Student: The target is a Mor transcription activator family protein from Enterobacteriaceae.

Target sequence: MSKELKQVRELLPDIITELVDLIGWHNTVKMIERLGGCSFLVSKIDNRSDSKRASLLRKILPDNDVRIIQKQYGGETIYIPRCHSALRQLRNLSFMADYNRLIKSGQSQRFILMELCPKYGISDRWAQRIITESCDYHKQLPLL

Starting binder: DEALERELRELEQIYRALMAQYRIVKREMEEDGRDDEENRSLARYLENLLELARREIEEVERKMQ

Computed backbone of the complex, before any changes:
Amino acid sequence: MSKELKQVRELLPDIITELVDLIGWHNTVKMIERLGGCSFLVSKIDNRSDSKRASLLRKILPDNDVRIIQKQYGGETIYIPRCHSALRQLRNLSFMADYNRLIKSGQSQRFILMELCPKYGISDRWAQRIITESCDYHKQLPLL
Amino acid sequence: DEALERELRELEQIYRALMAQYRIVKREMEEDGRDDEENRSLARYLENLLELARREIEEVERKMQ
Repeated sequence: MSKELKQVRELLPDIITELVDLIGWHNTVKMIERLGGCSFLVSKIDNRSDSKRASLLRKILPDNDVRIIQKQYGGETIYIPRCHSALRQLRNLSFMADYNRLIKSGQSQRFILMELCPKYGISDRWAQRIITESCDYHKQLPLL
Repeated sequence: DEALERELRELEQIYRALMAQYRIVKREMEEDGRDDEENRSLARYLENLLELARREIEEVERKMQ
């Protein structure tokens, strides 16, 4: 497994991995598409006052999978985080690794940016900002 | 052989989690009106990671045959 995928593995939220283990990939994707970025209070199985929340989950998942979620998380608020900040940091570190490798190979900054800006979907100005901030602040990858 | 099966399961979990994050970003861009430079770049990076994970899955599957 590549170093980049090992870093990604360490940054992935545990809740996503837990959901995949409990209800499988297909149902986890449905939850993420509908509830991603939201906090959701999971009703306990026997909570009569909470039929509306259980009904909302049943619009997304089969009844058996709703019961699995309630057994594991009943009475808890779960949050399916957007990993945007951690993934942006990893993107910038991946960009800087590529940049430094190409600089050491003797390529000019102009030619390097012509390759890397399309690869990472960033503008020249944004790339120059990443380079400047990396040189000023970071010696090692912060793992968050 | 057992080590390869473990690596395949881990790679598939990584692929699925990356795809989930990608779909969140795409929904935000398409439905929530957040089609900005940051989200476009993040979607691009996630596409690159998905392709990397797919290639590594195929390599492990080849070794298992």

Tutor: All the structures and outcomes here are computational predictions about the binding interface, not measurements.

Student: In the first trial, would the Y45F variant outcompete the starting binder for the target?

Tutor: No, it is predicted to lose. Tyr45, on the binder's second helix, hydrogen-bonds to target Glu4 and rests against Leu90, Arg91, Ser94 and Tyr120. Phenylalanine lacks the hydroxyl and keeps only Leu90 and Arg91, which suggests that the polar tip helps seat the ring.

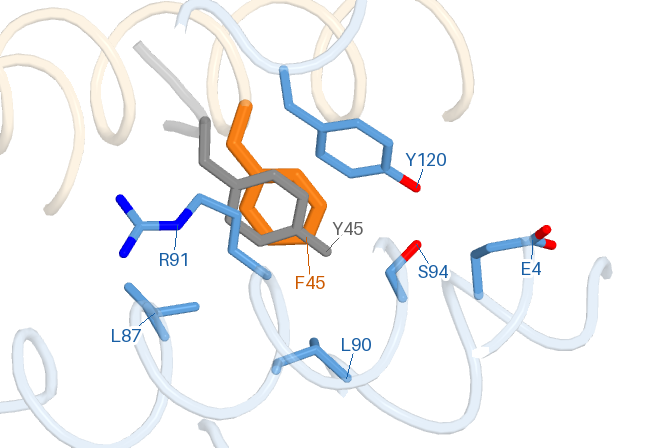
Y45F near target Glu4, Leu90, Arg91, Ser94 and Tyr120, with the old side chain gray, the new one orange and target residues blue. The close-ups each come from a single predicted structure, whose polar contacts are dashed; some don't hold up in repeat predictions, and the text doesn't count them.

Student: Is this binder improved by Q21V, V25Y and L52W together?

Tutor: It appears not; predicted binding worsens. Binder Gln21 normally hydrogen-bonds to the target backbone at Pro81 and Cys83, Val25 grazes target His84, and Leu52 lies against target Leu5. The variant cannot be placed reliably, so its contacts are unknown and no single edit takes the blame.

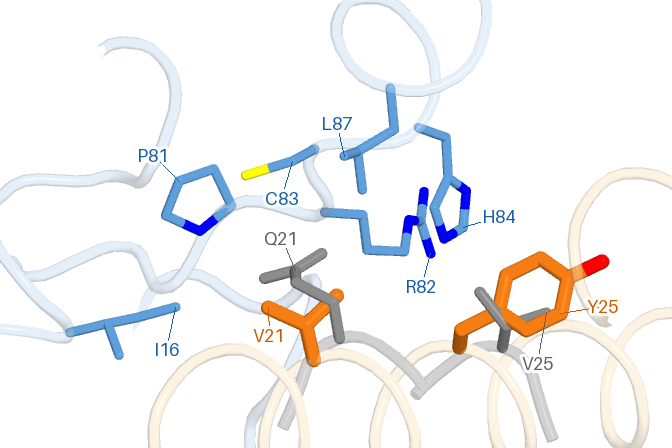
Q21V and V25Y laid onto the earlier pose, near target Pro81, Cys83, His84 and Leu87.

Student: Does L18W disrupt the binder's association with the target?

Tutor: Yes, the modelled association is severely disrupted. Leu18, on the binder's first helix, touches target Val8. With tryptophan, no trustworthy arrangement of the complex emerges. Perhaps the large indole has too little room there.

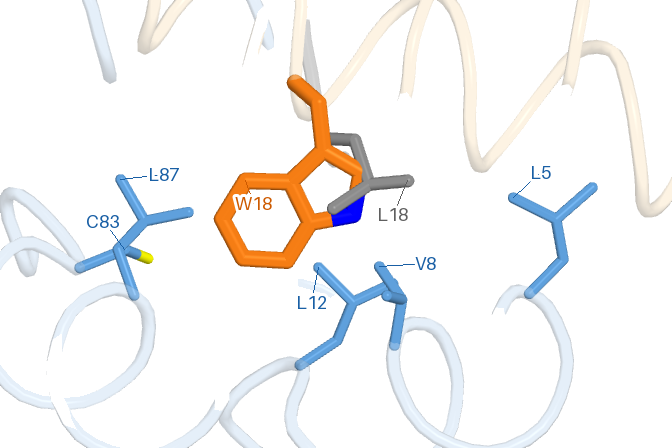
L18W among target Leu5, Val8, Leu12, Cys83 and Leu87.

Student: Would the A17F variant outcompete the running best, still the starting binder?

Tutor: Yes, it is predicted to win by a wide margin. Binder Ala17 reaches only target Leu12, whereas the phenyl ring also meets Val8, Pro13 and Cys83. It probably fills a hydrophobic hollow that a methyl group leaves mostly empty. Elsewhere, binder Gln21 gains hydrogen bonds to target His84 and the Arg82 backbone, while binder Tyr45 loses its bond to target Glu4. This becomes the running best.

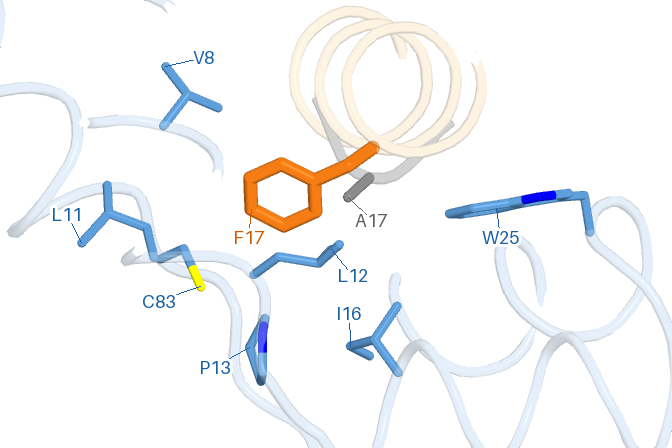
A17F beside target Val8, Leu12, Pro13 and Cys83.

Student: Is this binder improved by Q13L, A20M and R44K?

Tutor: It appears so in the prediction. Binder Gln13 only skims target Leu12 and Trp25, while leucine settles against them and against Arg9 and Thr17. Binder Ala20 hardly reaches target Val29 and Ile32, while methionine lies on Ile16, Trp25 and Val29. At binder position 44, lysine trades arginine's contact with target Tyr120 and hydrogen bond to the Pro118 backbone for contact with Lys119. Burying more nonpolar surface is a likely reason, though the edits cannot be credited separately. All three carry forward.

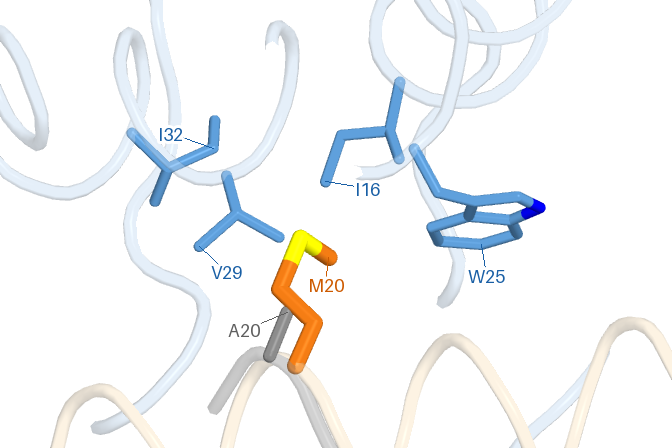
A20M with target Ile16, Trp25, Val29 and Ile32.

Student: Does Q21A disrupt association with the target?

Tutor: Yes, association is predicted to weaken. Binder Gln21 hydrogen-bonds to target His84 and the Arg82 backbone, and leans on Leu87. Alanine merely brushes target Cys83 and Leu87, so glutamine's reach and amide seem useful here.

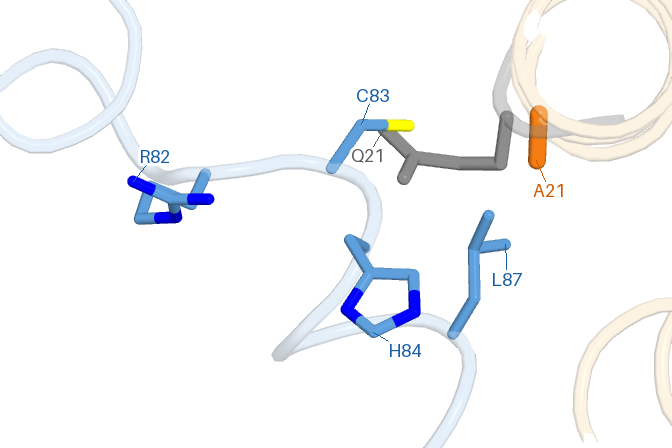
Q21A facing target Arg82, Cys83, His84 and Leu87.

Student: Would a variant with L18H, L42Q and A53W outcompete the running best?

Tutor: No, it is expected to lose badly. Binder Leu18 contacts target Val8, binder Leu42 sits against target His84, Leu87 and Arg88, and binder Ala53 meets target Leu5. The variant has no dependable placement to inspect. Making the leucine sites polar could hurt, as could crowding the alanine site.

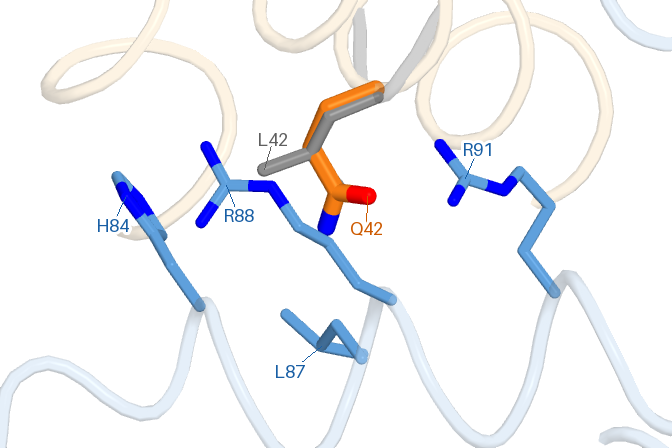
L42Q laid onto the earlier pose, near target His84, Leu87, Arg88 and Arg91.

Student: Is the binder improved by E56N?

Tutor: It appears not; predicted binding hardly changes. Like binder Glu56, asparagine hydrogen-bonds to the side chain and backbone of target Ser2 and touches Leu5, although it packs less against Ser2. The negative charge therefore seems dispensable. The running best keeps Glu56.

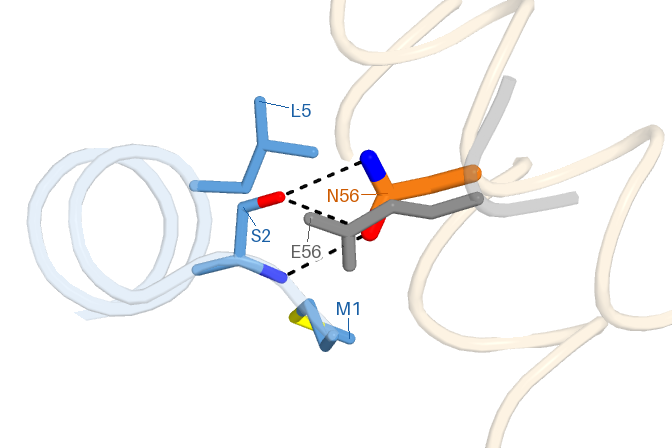
E56N next to target Met1, Ser2 and Leu5.

Student: Does N48D disrupt the association?

Tutor: No, computed association is essentially unaffected. Binder Asn48 hydrogen-bonds to the backbone of target Lys119, while aspartate, lacking the amide donor, makes only glancing contact. That bond apparently matters little, and the edit is not kept.

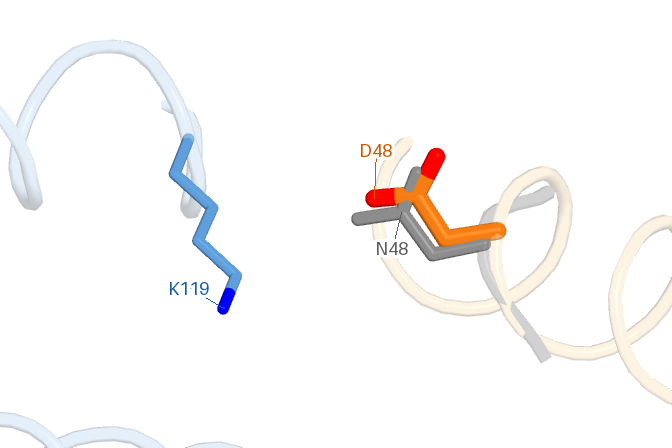
N48D alongside target Lys119.

Student: Would the variant carrying R16D, I24V and E38D outcompete the running best?

Tutor: No, the prediction has it losing. Binder Asp16 keeps arginine's contact with target Trp25 and adds a hydrogen bond to it. Binder Asp38 keeps glutamate's contact with target Trp126 and salt bridge to Arg88, and adds a bridge to Arg91. Shortening binder Ile24 swaps target Ile32 and Glu33 for His84. That lost packing may matter, but given the polar gains, the contacts do not clearly explain the result.

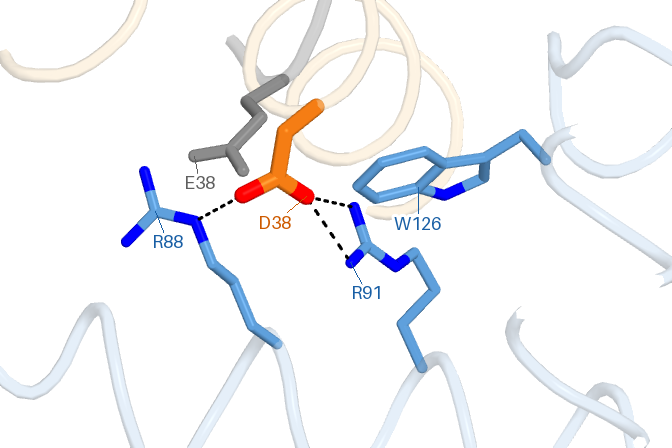
E38D with target Arg88, Arg91 and Trp126.

Student: Is the binder improved by F17Y, L18P and Q21L?

Tutor: It appears not; modelled binding worsens sharply. At binder position 17, tyrosine keeps target Leu12, Ile16 and Cys83 but exchanges Val8 for Trp25. Binder Pro18 also loses target Val8, and binder Leu21 touches target Cys83 and Leu87 without glutamine's hydrogen bonds. Proline may distort the middle of the helix, though this trial does not isolate it.

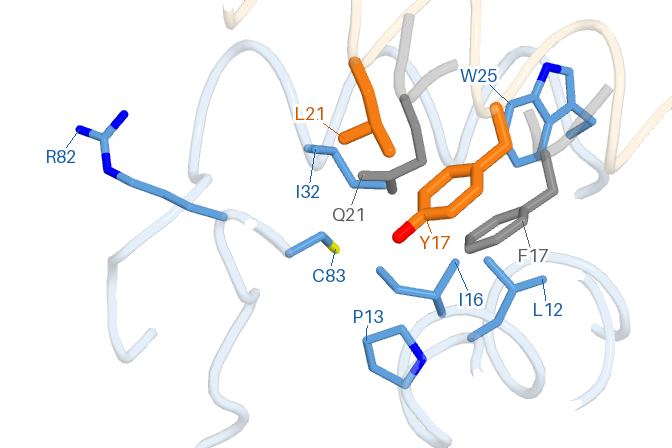
F17Y and Q21L near target Leu12, Ile16, Trp25, Arg82 and Cys83.

Student: Do E28P, E37D and N39T disrupt the association?

Tutor: No, it is predicted to stay about the same. The binder gives up Glu28's salt bridge to target Arg82, Glu37's hydrogen bonds to target Ser123 and Asn39's hydrogen bond to target Arg88. Of the new residues, only Asp37 stays in faint contact, with target Trp126. These polar links may be worth little because water competes for them. The running best is unchanged.

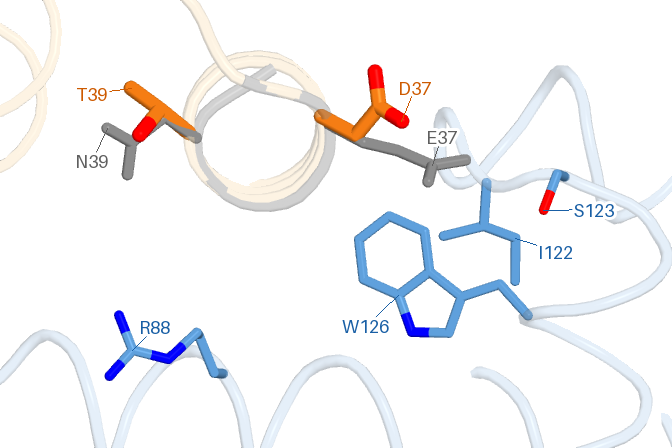
E37D and N39T beside target Arg88, Ser123 and Trp126.

Student: Would the L52K variant outcompete the running best?

Tutor: Plausibly not; they look evenly matched in the prediction. Lysine preserves binder Leu52's contact with target Leu5 and adds a salt bridge to target Glu4. The cost of stripping water from those charges may cancel the gain. Leu52 stays.

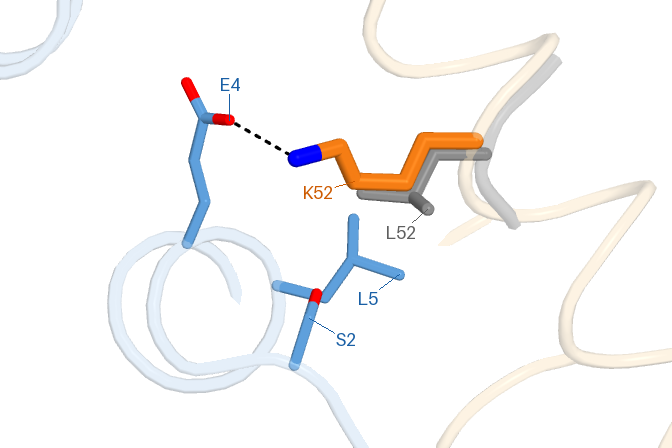
L52K facing target Ser2, Glu4 and Leu5.

Student: Is the binder improved by Y45Q?

Tutor: It appears not; computed binding weakens. Binder Tyr45 spans target Leu90, Arg91, Ser94 and Tyr120. Glutamine touches target Leu87 and Arg91 and hydrogen-bonds to the Leu87 backbone, but leaves the rest. Since phenylalanine also falls short, the site seems to prefer ring and hydroxyl together.

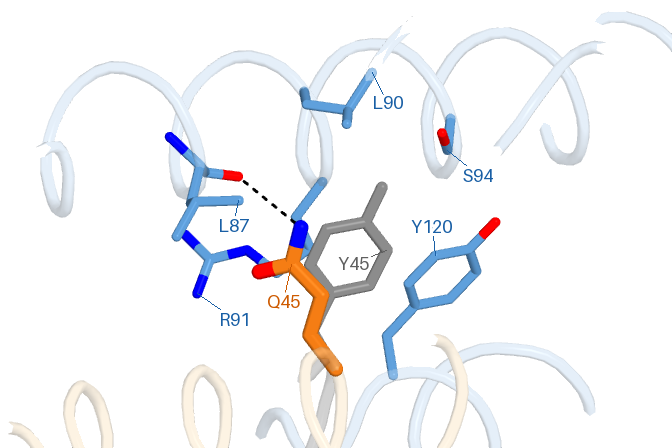
Y45Q among target Leu87, Leu90, Arg91, Ser94 and Tyr120.

Student: Do E7N, F17P and R27L disrupt the association?

Tutor: Yes, the predicted disruption is large. Binder Asn7 loses glutamate's hydrogen bond to the target Met1 backbone, and binder Leu27 touches target Glu33 without arginine's salt bridge. Binder Pro17 keeps only target Leu12 from the ring's pocket, and the neighboring binder residues Leu13 and Ile14 lose packing too. An emptied pocket and a bent helix are plausible causes, but the other edits may contribute.

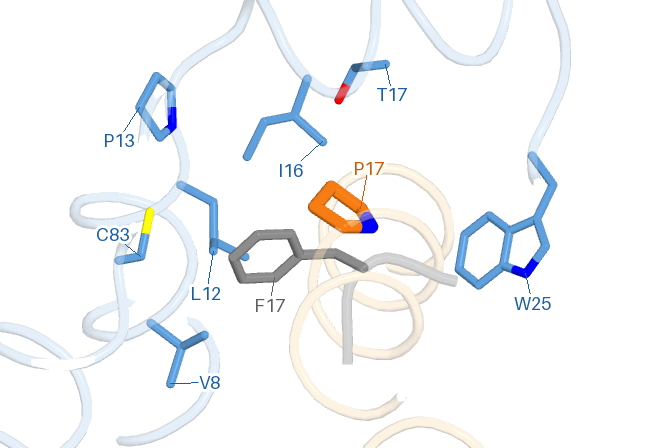
F17P near target Val8, Leu12, Ile16 and Cys83.

Student: Would a variant with L18F, S41Q and Y45E outcompete the running best?

Tutor: No, it is predicted to fall far behind. Beforehand, binder Leu18 meets target Val8, binder Ser41 hydrogen-bonds to target Arg91 and the Tyr120 backbone, and binder Tyr45 covers the patch around target Leu90. The variant's position is too uncertain to read new contacts. The loss fits earlier results at positions 18 and 45, but says little about S41Q alone.

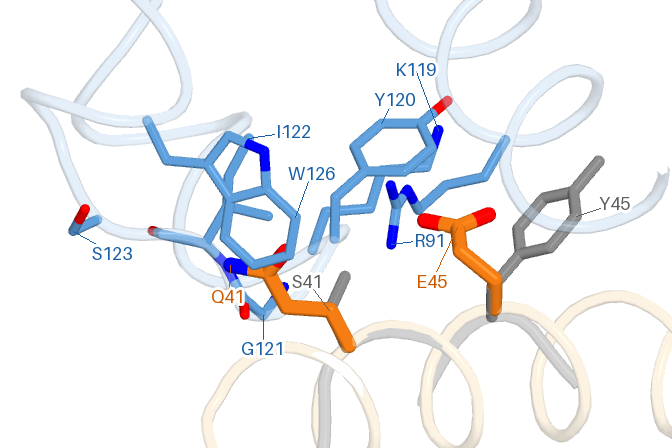
Y45E and S41Q laid onto the earlier pose, near target Arg91, Tyr120 and Trp126.

Student: Which design is best overall?

Tutor: The one carrying A17F, Q13L, A20M and R44K. It is predicted to bind far better than the start, with a confidently modelled interface.

Final binder: DEALERELRELELIYRFLMMQYRIVKREMEEDGRDDEENRSLAKYLENLLELARREIEEVERKMQ

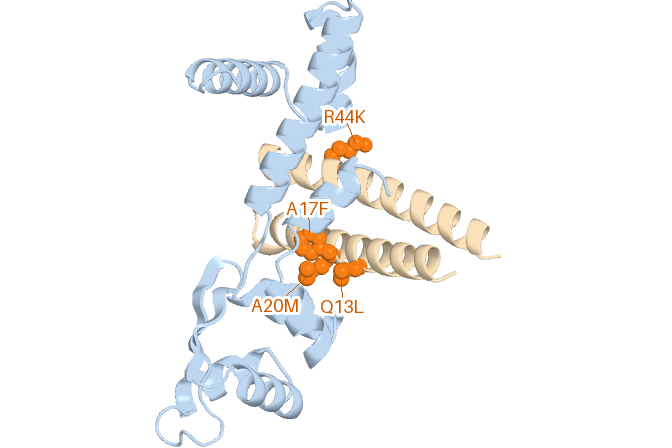
The whole final complex, with the target pale blue, the binder pale orange and the side chains that differ from the start as orange spheres.

Student: So what does this target want from a binder?

Tutor: The predictions favor a hydrophobic face on the binder's first helix. The clearest gain is Phe17, set among target Val8, Leu12, Ile16 and Cys83. Binder Leu13 and Met20 extend that face toward target Trp25, though their support comes jointly with Lys44. Binder position 18 favors a moderately sized aliphatic side chain, leucine, against target Val8, and position 21 favors glutamine's amide near target Arg82 and His84. On the second helix, position 45 favors tyrosine across target Leu90, Arg91, Ser94 and Tyr120.

The polar edits at binder positions 37, 39, 48, 52 and 56 make little predicted difference, so an extra salt bridge is no guarantee of progress. The predictions argue against great bulk at 18, trimming Gln21, and removing Tyr45's ring or hydroxyl. Judging from combined edits, they also disfavor proline at 17 or 18, within the hydrophobic face, while tolerating it at 28.